The surface covered by this antibody Fv was mostly helical, with a little strand at one edge, and it mixed charged side chains with exposed hydrophobic ones. It belonged to our target, a YdhG-like domain-containing protein. Nothing here was tested at the bench: every structure and every effect on binding was predicted by a model.

The target sequence: MGKSVHDLLYDIRQLGEMQFRIIEAVRAVTMETIAPLEEEVKYGGILFTSGVQFGGVFAYKEHVSVEFSQGAKLDDRYGLLEGTGKGRRHLKLRSLSDISAKKLAFYLPLALQAARNCA

The starting antibody: VH: QVQLVQSGGGVVQPGRSLKLSCLASGYDIDIFSTNWVKQRPGRGLEWIGRITGLLDRAHYNQDFKDRFTISRDKSKNTLYLQMNSLRPEDTAVYYCARTYTSSGLDWGQGTLVTVSS VL: DIQMTQSPSTLSASVGDRVTITCKASENINDYLSWYQQKPGKAPKLLIYGVKLLETGVPSRFSGSGSGTDFTLTISSLQPDDFATYYCGQNKGRLVTFGQGTKVEVK

Residues are numbered sequentially along each chain, rather than by an antibody scheme. Each variant was built on the best design up to that point, which I'll call the reference, and compared with it.

## Light-chain Tyr32Ile

We began in CDR-L1, where light-chain Tyr32 lay against target Met31 and Glu39 and hydrogen-bonded to the glutamate. With Tyr32Ile on the binder, predicted binding was flat, so the reference stayed.

The isoleucine made no steady contact, and heavy-chain Arg50 stopped packing against target Glu32. Light-chain Asp31, however, gained a backbone hydrogen bond with target His6, which may have offset those losses.

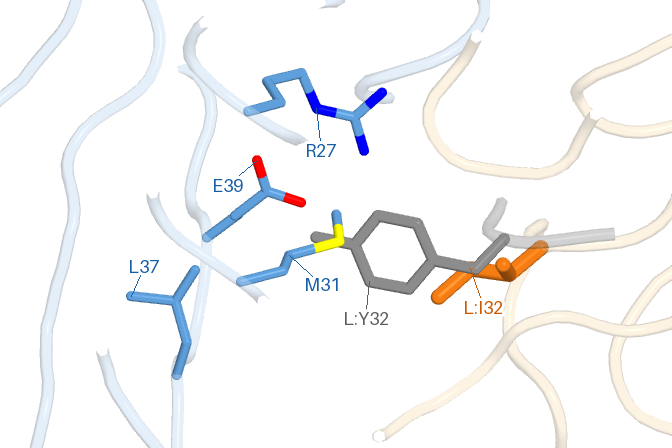
Light-chain Tyr32Ile near target Arg27, Met31, Leu37 and Glu39, with the old side chain gray, the new one orange and the target's residues blue. In every panel, a dashed line is a polar contact in that particular model; the text counts only contacts that most of the models share.

## Heavy-chain Ser102Arg

In CDR-H3, heavy-chain Ser102 hydrogen-bonded to target Glu24 and Arg27, with its backbone also engaging Glu24. Here we assessed Ser102Arg, and its modelled binding was far weaker than the reference's. It was dropped.

The complex could not be placed with confidence, leaving no contacts to interpret. Plausibly, a long, positive side chain was hard to accommodate beside target Arg27.

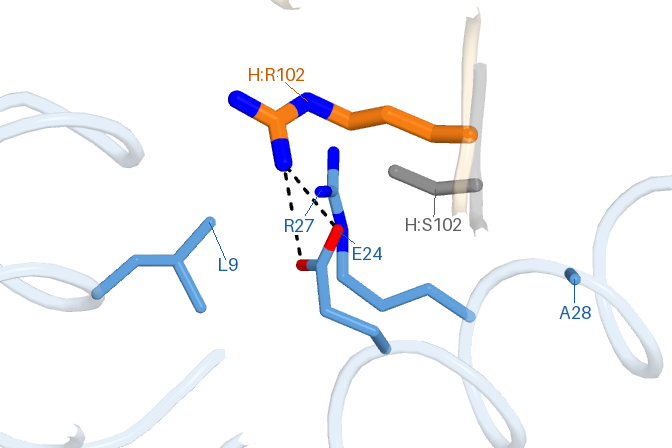
Heavy-chain Ser102Arg with target Leu9, Glu24, Arg27 and Ala28.

## Light-chain Tyr32Lys

Back at light-chain Tyr32, the partner of target Met31 and Glu39, we had lysine. Tyr32Lys likely left complex formation about unaffected, and the tyrosine stayed.

The lysine rested on Met31 and formed a salt bridge with Glu39, but also brought its charge close to target Arg27. Attraction and repulsion may have roughly cancelled. Heavy-chain Arg50 again lost its packing against target Glu32.

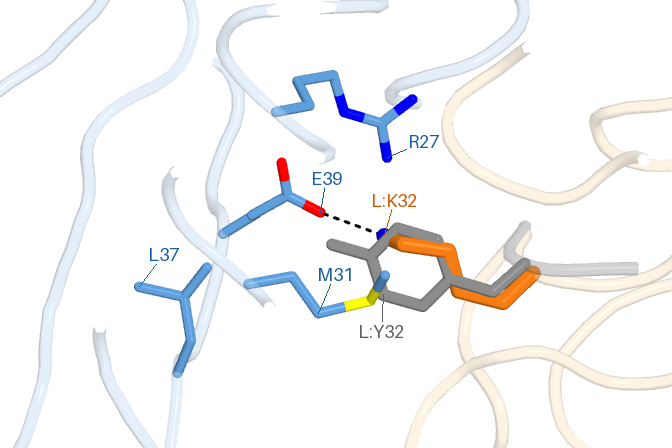
Light-chain Tyr32Lys with target Arg27, Met31, Leu37 and Glu39.

## Light-chain Lys52Ala

Light-chain Lys52, in CDR-L2, leaned on target His6 and formed a salt bridge with target Asp7. Lys52Ala was predicted to enhance affinity, and it became the new reference.

The alanine only grazed His6, while light-chain Lys92 began packing against target Met31. Why would giving up a salt bridge help? Exposed ion pairs often contribute little once they have paid for shedding water and immobilizing a flexible side chain, and that may have applied here.

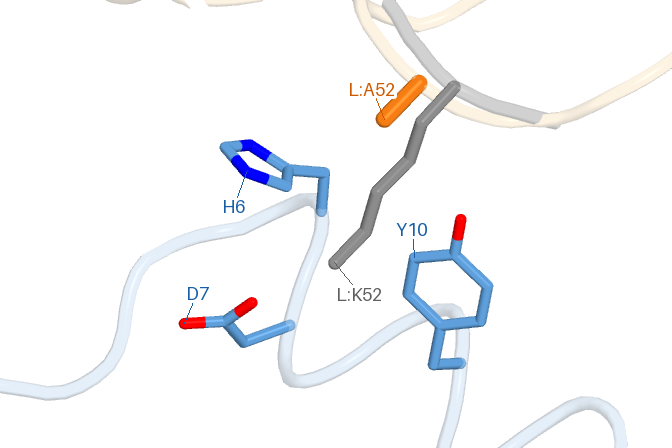
Light-chain Lys52Ala with target His6, Asp7 and Tyr10.

## Heavy-chain Ser102Met

Next, methionine replaced heavy-chain Ser102, with its hydrogen bonds to target Glu24 and Arg27. Ser102Met sent computed binding down, and we kept the reference.

The methionine spread across target Arg27, Ala28 and Met31, but the hydrogen bonds disappeared, including the backbone one, and light-chain Lys92 left Met31. Together with the arginine result, this suggested that long side chains fitted poorly here, charged or not.

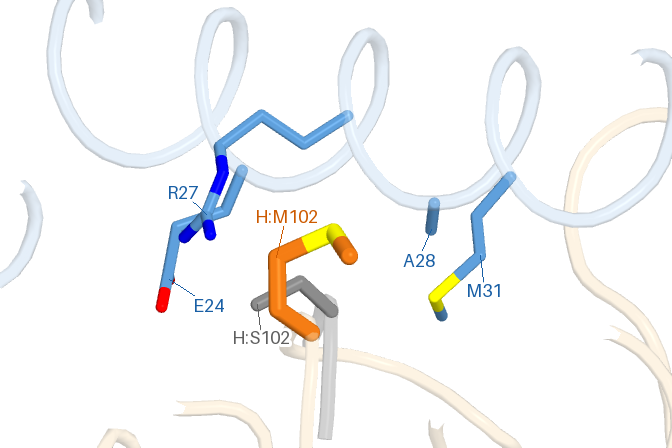
Heavy-chain Ser102Met with target Glu24, Arg27, Ala28 and Met31.

## Light-chain Lys92Val

In CDR-L3, light-chain Lys92 lay against target Met31 in the reference. The Lys92Val variant was predicted to bind more weakly and was set aside.

Valine hardly reached Met31, and light-chain Tyr32 lost its packing against target Arg27. A lysine has a long hydrocarbon stem, and that reach may have served better than a short, branched hydrophobic group.

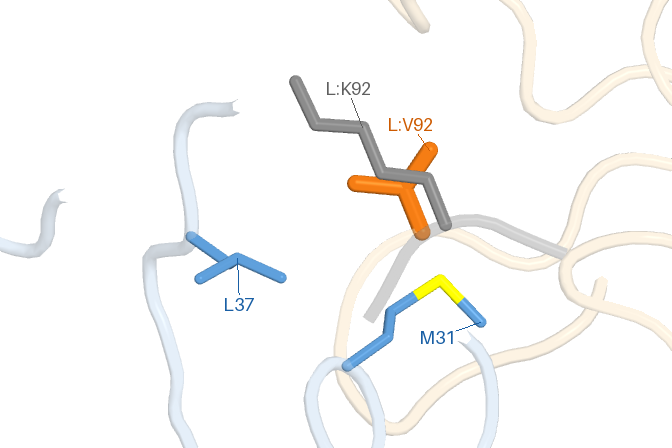
Light-chain Lys92Val with target Met31 and Leu37.

## Heavy-chain Leu54Gln and Ser102Ala

This variant combined two heavy-chain mutations. Leu54Gln replaced a CDR-H2 residue resting on target Ala105, and Ser102Ala removed the hydroxyl beside target Glu24 and Arg27. Together they likely favored complex formation, and both entered the reference.

Heavy-chain Gln54 hydrogen-bonded to the backbone of target Ser100, while heavy-chain Ala102 packed against Arg27. Light-chain Tyr32 came away from Arg27, and light-chain Lys92 from target Met31. The new hydrogen bond or the compact alanine could have explained the gain; neither mutation was tried alone.

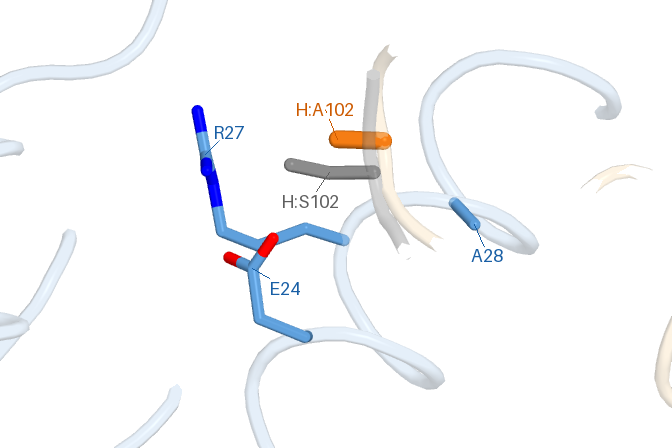
Heavy-chain Ser102Ala with target Glu24, Arg27 and Ala28.

## Heavy-chain Thr101Asn and light-chain Tyr32Gly

Heavy-chain Thr101 only brushed target Glu24 and Ala28, while light-chain Tyr32 still engaged target Met31 and Glu39. The combination of Thr101Asn and Tyr32Gly was classed as affinity-reducing in the prediction and went no further.

The asparagine packed against Glu24 and heavy-chain Ala102 reached Met31, but the glycine held no lasting contact. Since isoleucine had been tolerated without such contacts, their loss alone seemed an incomplete explanation. Glycine may have loosened the loop, or the asparagine may have been responsible.

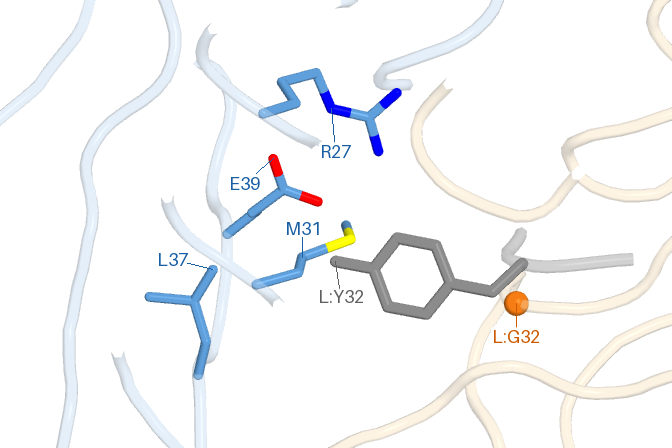
Light-chain Tyr32Gly with target Arg27, Met31, Leu37 and Glu39.

## Heavy-chain Leu55Ile and Ala102Gly

Heavy-chain Leu55 lightly touched target Ala105, and heavy-chain Ala102 sat against target Arg27. With Leu55Ile and Ala102Gly, expected binding fell, so neither was retained.

The isoleucine had no stable partner, and the glycine merely skimmed target Glu24, Ala28 and Met31. Heavy-chain Gln54 gained packing on Ala105, and heavy-chain Thr101 on Glu24. Losing the methyl group against Arg27 may have been costly, although the isoleucine could equally have contributed.

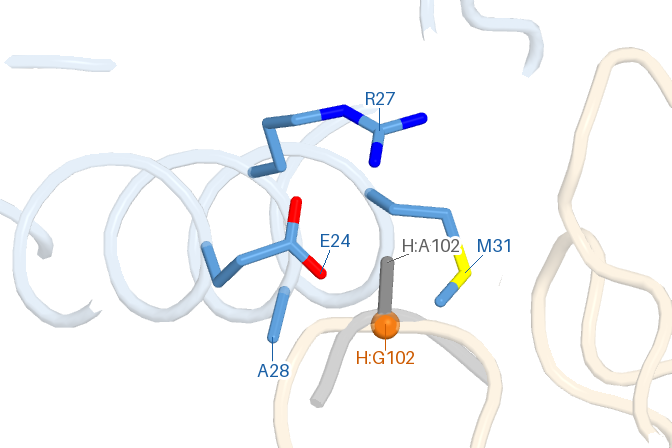
Heavy-chain Ala102Gly with target Glu24, Arg27, Ala28 and Met31.

## Light-chain Gly50Asn

Light-chain Gly50, in CDR-L2, made only glancing contact with target His6. For the Gly50Asn variant, modelled binding was on par with the reference, which remained unchanged.

The asparagine formed a hydrogen bond to target Glu24. Both groups could otherwise bond to water, so the exchange may have brought little net benefit.

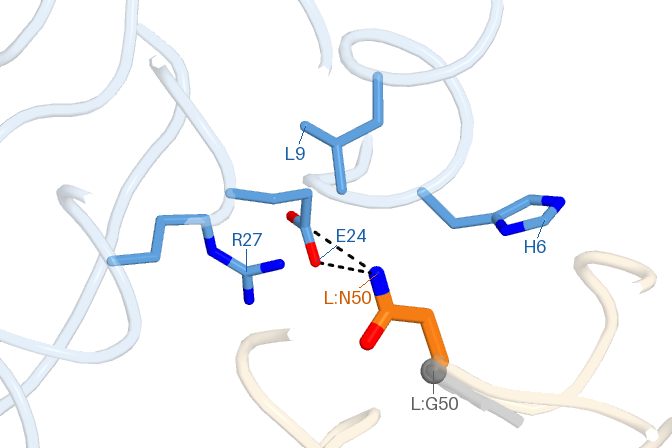
Light-chain Gly50Asn with target His6, Leu9, Glu24 and Arg27.

## Heavy-chain Ser33Trp

In CDR-H1, heavy-chain Ser33 hydrogen-bonded to target Glu32. Ser33Trp likely disfavored complex formation, and the serine stayed.

The tryptophan covered target Met31 and Glu32, and the heavy-chain contacts rearranged: heavy-chain Thr52 and Leu55 met Glu32, and heavy-chain Gln54 met target Val29. Meanwhile, heavy-chain Arg50 lost its salt bridge to Glu32, Gln54 its hydrogen bond to target Ser100, and heavy-chain Ile31 its contact with target Ile99. The bulky ring apparently bought packing at the expense of well-placed polar interactions.

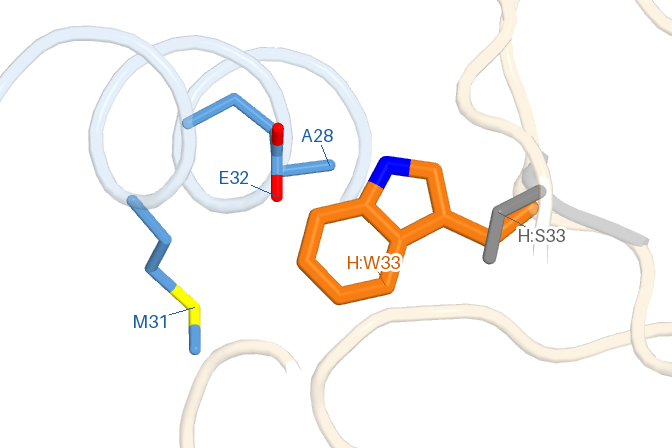
Heavy-chain Ser33Trp with target Ala28, Met31 and Glu32, the old binder laid onto the new pose.

## Heavy-chain Ile31Gln

Nearby, heavy-chain Ile31 packed against target Ile99 and Ser100. Ile31Gln was predicted to be affinity-neutral and was not adopted.

The glutamine settled against target Ser97 instead. Heavy-chain Phe32 lost contact with target Ala25, and heavy-chain Gln54 lost its hydrogen bond to the Ser100 backbone. The contacts did not explain why these losses cost so little.

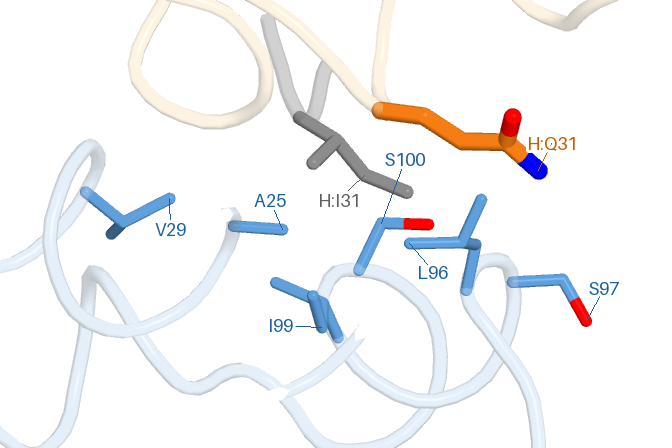
Heavy-chain Ile31Gln with target Leu96, Ser97, Ile99 and Ser100.

## Heavy-chain Ser33Lys and light-chain Leu53Met

Heavy-chain Ser33Lys replaced the hydrogen-bond partner of target Glu32, while light-chain Leu53Met changed a CDR-L2 residue nestled against target Leu9 and Phe20. Predicted binding dropped sharply, and both were discarded.

No reliable binding arrangement emerged. Lysine might seem a natural partner for a glutamate, but the tryptophan result suggested little room at that position. Disturbing the leucine's hydrophobic fit was another possible cause, and we could not separate the two.

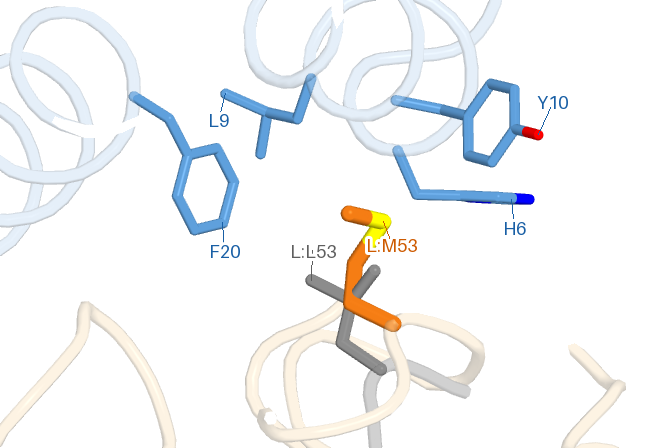
Light-chain Leu53Met with target His6, Leu9, Tyr10 and Phe20.

## Heavy-chain Arg50Ser and light-chain Asp31Gly

Heavy-chain Arg50 formed a salt bridge with target Glu32. Light-chain Asp31 formed one with target Arg27, though it also lay near the like-charged target Glu39. The variant carrying Arg50Ser and Asp31Gly had far weaker computed binding, so the reference stood.

Neither replacement kept a steady contact, and heavy-chain Gln54 traded its hydrogen bond to target Ser100 for packing on target Ala105. At least one of these ion pairs probably mattered much more than the one removed at light-chain Lys52.

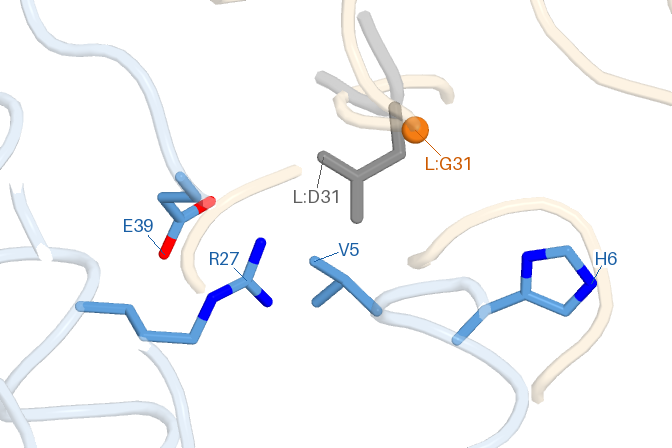
Light-chain Asp31Gly with target Val5, His6, Arg27 and Glu39.

## Heavy-chain Ile31Val

We returned to heavy-chain Ile31, against target Ile99 and Ser100. Ile31Val likely favored complex formation and became the reference.

The valine packed against target Leu96. Being one carbon smaller while still branched and hydrophobic, it may have fitted this patch more comfortably than isoleucine or the longer, polar glutamine.

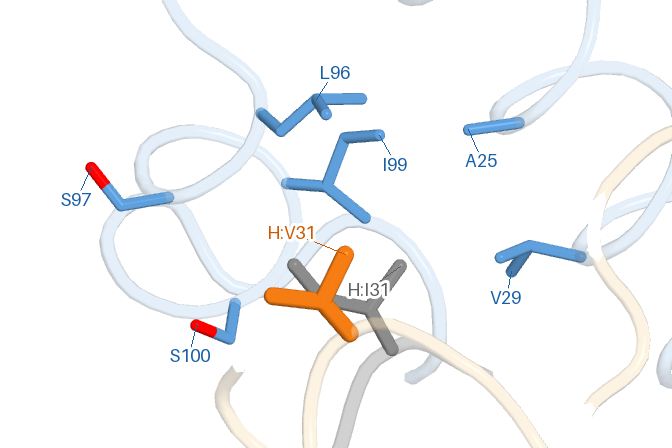
Heavy-chain Ile31Val with target Leu96, Ser97, Ile99 and Ser100.

## Heavy-chain Asp56Gly and light-chain Arg94Asn

Neither heavy-chain Asp56, in CDR-H2, nor light-chain Arg94, in CDR-L3, had a persistent contact with the target. Asp56Gly and Arg94Asn together were predicted to enhance affinity, and both were carried forward.

The glycine remained out of contact, whereas the asparagine packed against target Glu32 and hydrogen-bonded to its backbone. That offered a plausible explanation, though an indirect contribution from the glycine could not be excluded.

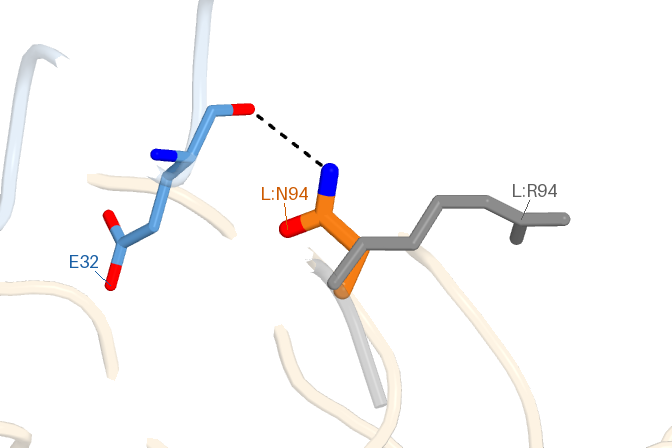
Light-chain Arg94Asn with target Glu32.

## What the predictions favored

That last variant was the best overall, with a confidently modelled interface and far stronger predicted binding than the start. It carried heavy-chain Ile31Val, Leu54Gln, Asp56Gly and Ser102Ala, and light-chain Lys52Ala and Arg94Asn.

The final antibody: VH: QVQLVQSGGGVVQPGRSLKLSCLASGYDIDVFSTNWVKQRPGRGLEWIGRITGQLGRAHYNQDFKDRFTISRDKSKNTLYLQMNSLRPEDTAVYYCARTYTASGLDWGQGTLVTVSS VL: DIQMTQSPSTLSASVGDRVTITCKASENINDYLSWYQQKPGKAPKLLIYGVALLETGVPSRFSGSGSGTDFTLTISSLQPDDFATYYCGQNKGNLVTFGQGTKVEVK

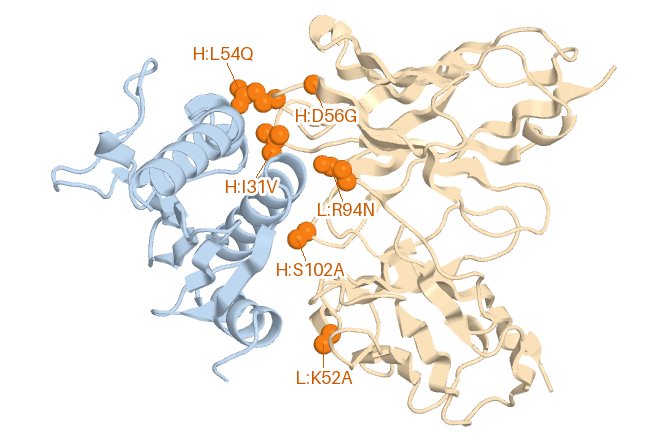
The whole final complex, with the target pale blue, the binder pale orange and the side chains that differ from the start as orange spheres.

So what did this target want? Along its central helix, the predictions favored compact residues and matched charges. Target Glu32 was met by a small hydrogen-bonding serine at heavy-chain 33, arginine at heavy-chain 50 and asparagine at light-chain 94. Target Arg27 paired with light-chain Asp31 and packed against heavy-chain Ala102, whose backbone bonded to target Glu24.

On one flank, the favored design placed a small hydrophobic valine at heavy-chain 31, finally resting on target Ile99, with heavy-chain Phe32 on target Ala25 and Leu96. Heavy-chain Gln54 supplied an amide for the backbone of target Ser100. On the other flank, light-chain Leu53 and Tyr49 covered the hydrophobic patch around target Phe20, and alanine was preferred to lysine at light-chain 52. Light-chain 32 tolerated isoleucine or lysine as well as tyrosine.

The predictions argued against long or bulky side chains at heavy-chain 33 and 102, against valine at light-chain 92, and against removing the salt bridges to target Arg27 and Glu32 together. Glycine at heavy-chain 102 or light-chain 32 also deserved caution, though each was seen only alongside another mutation.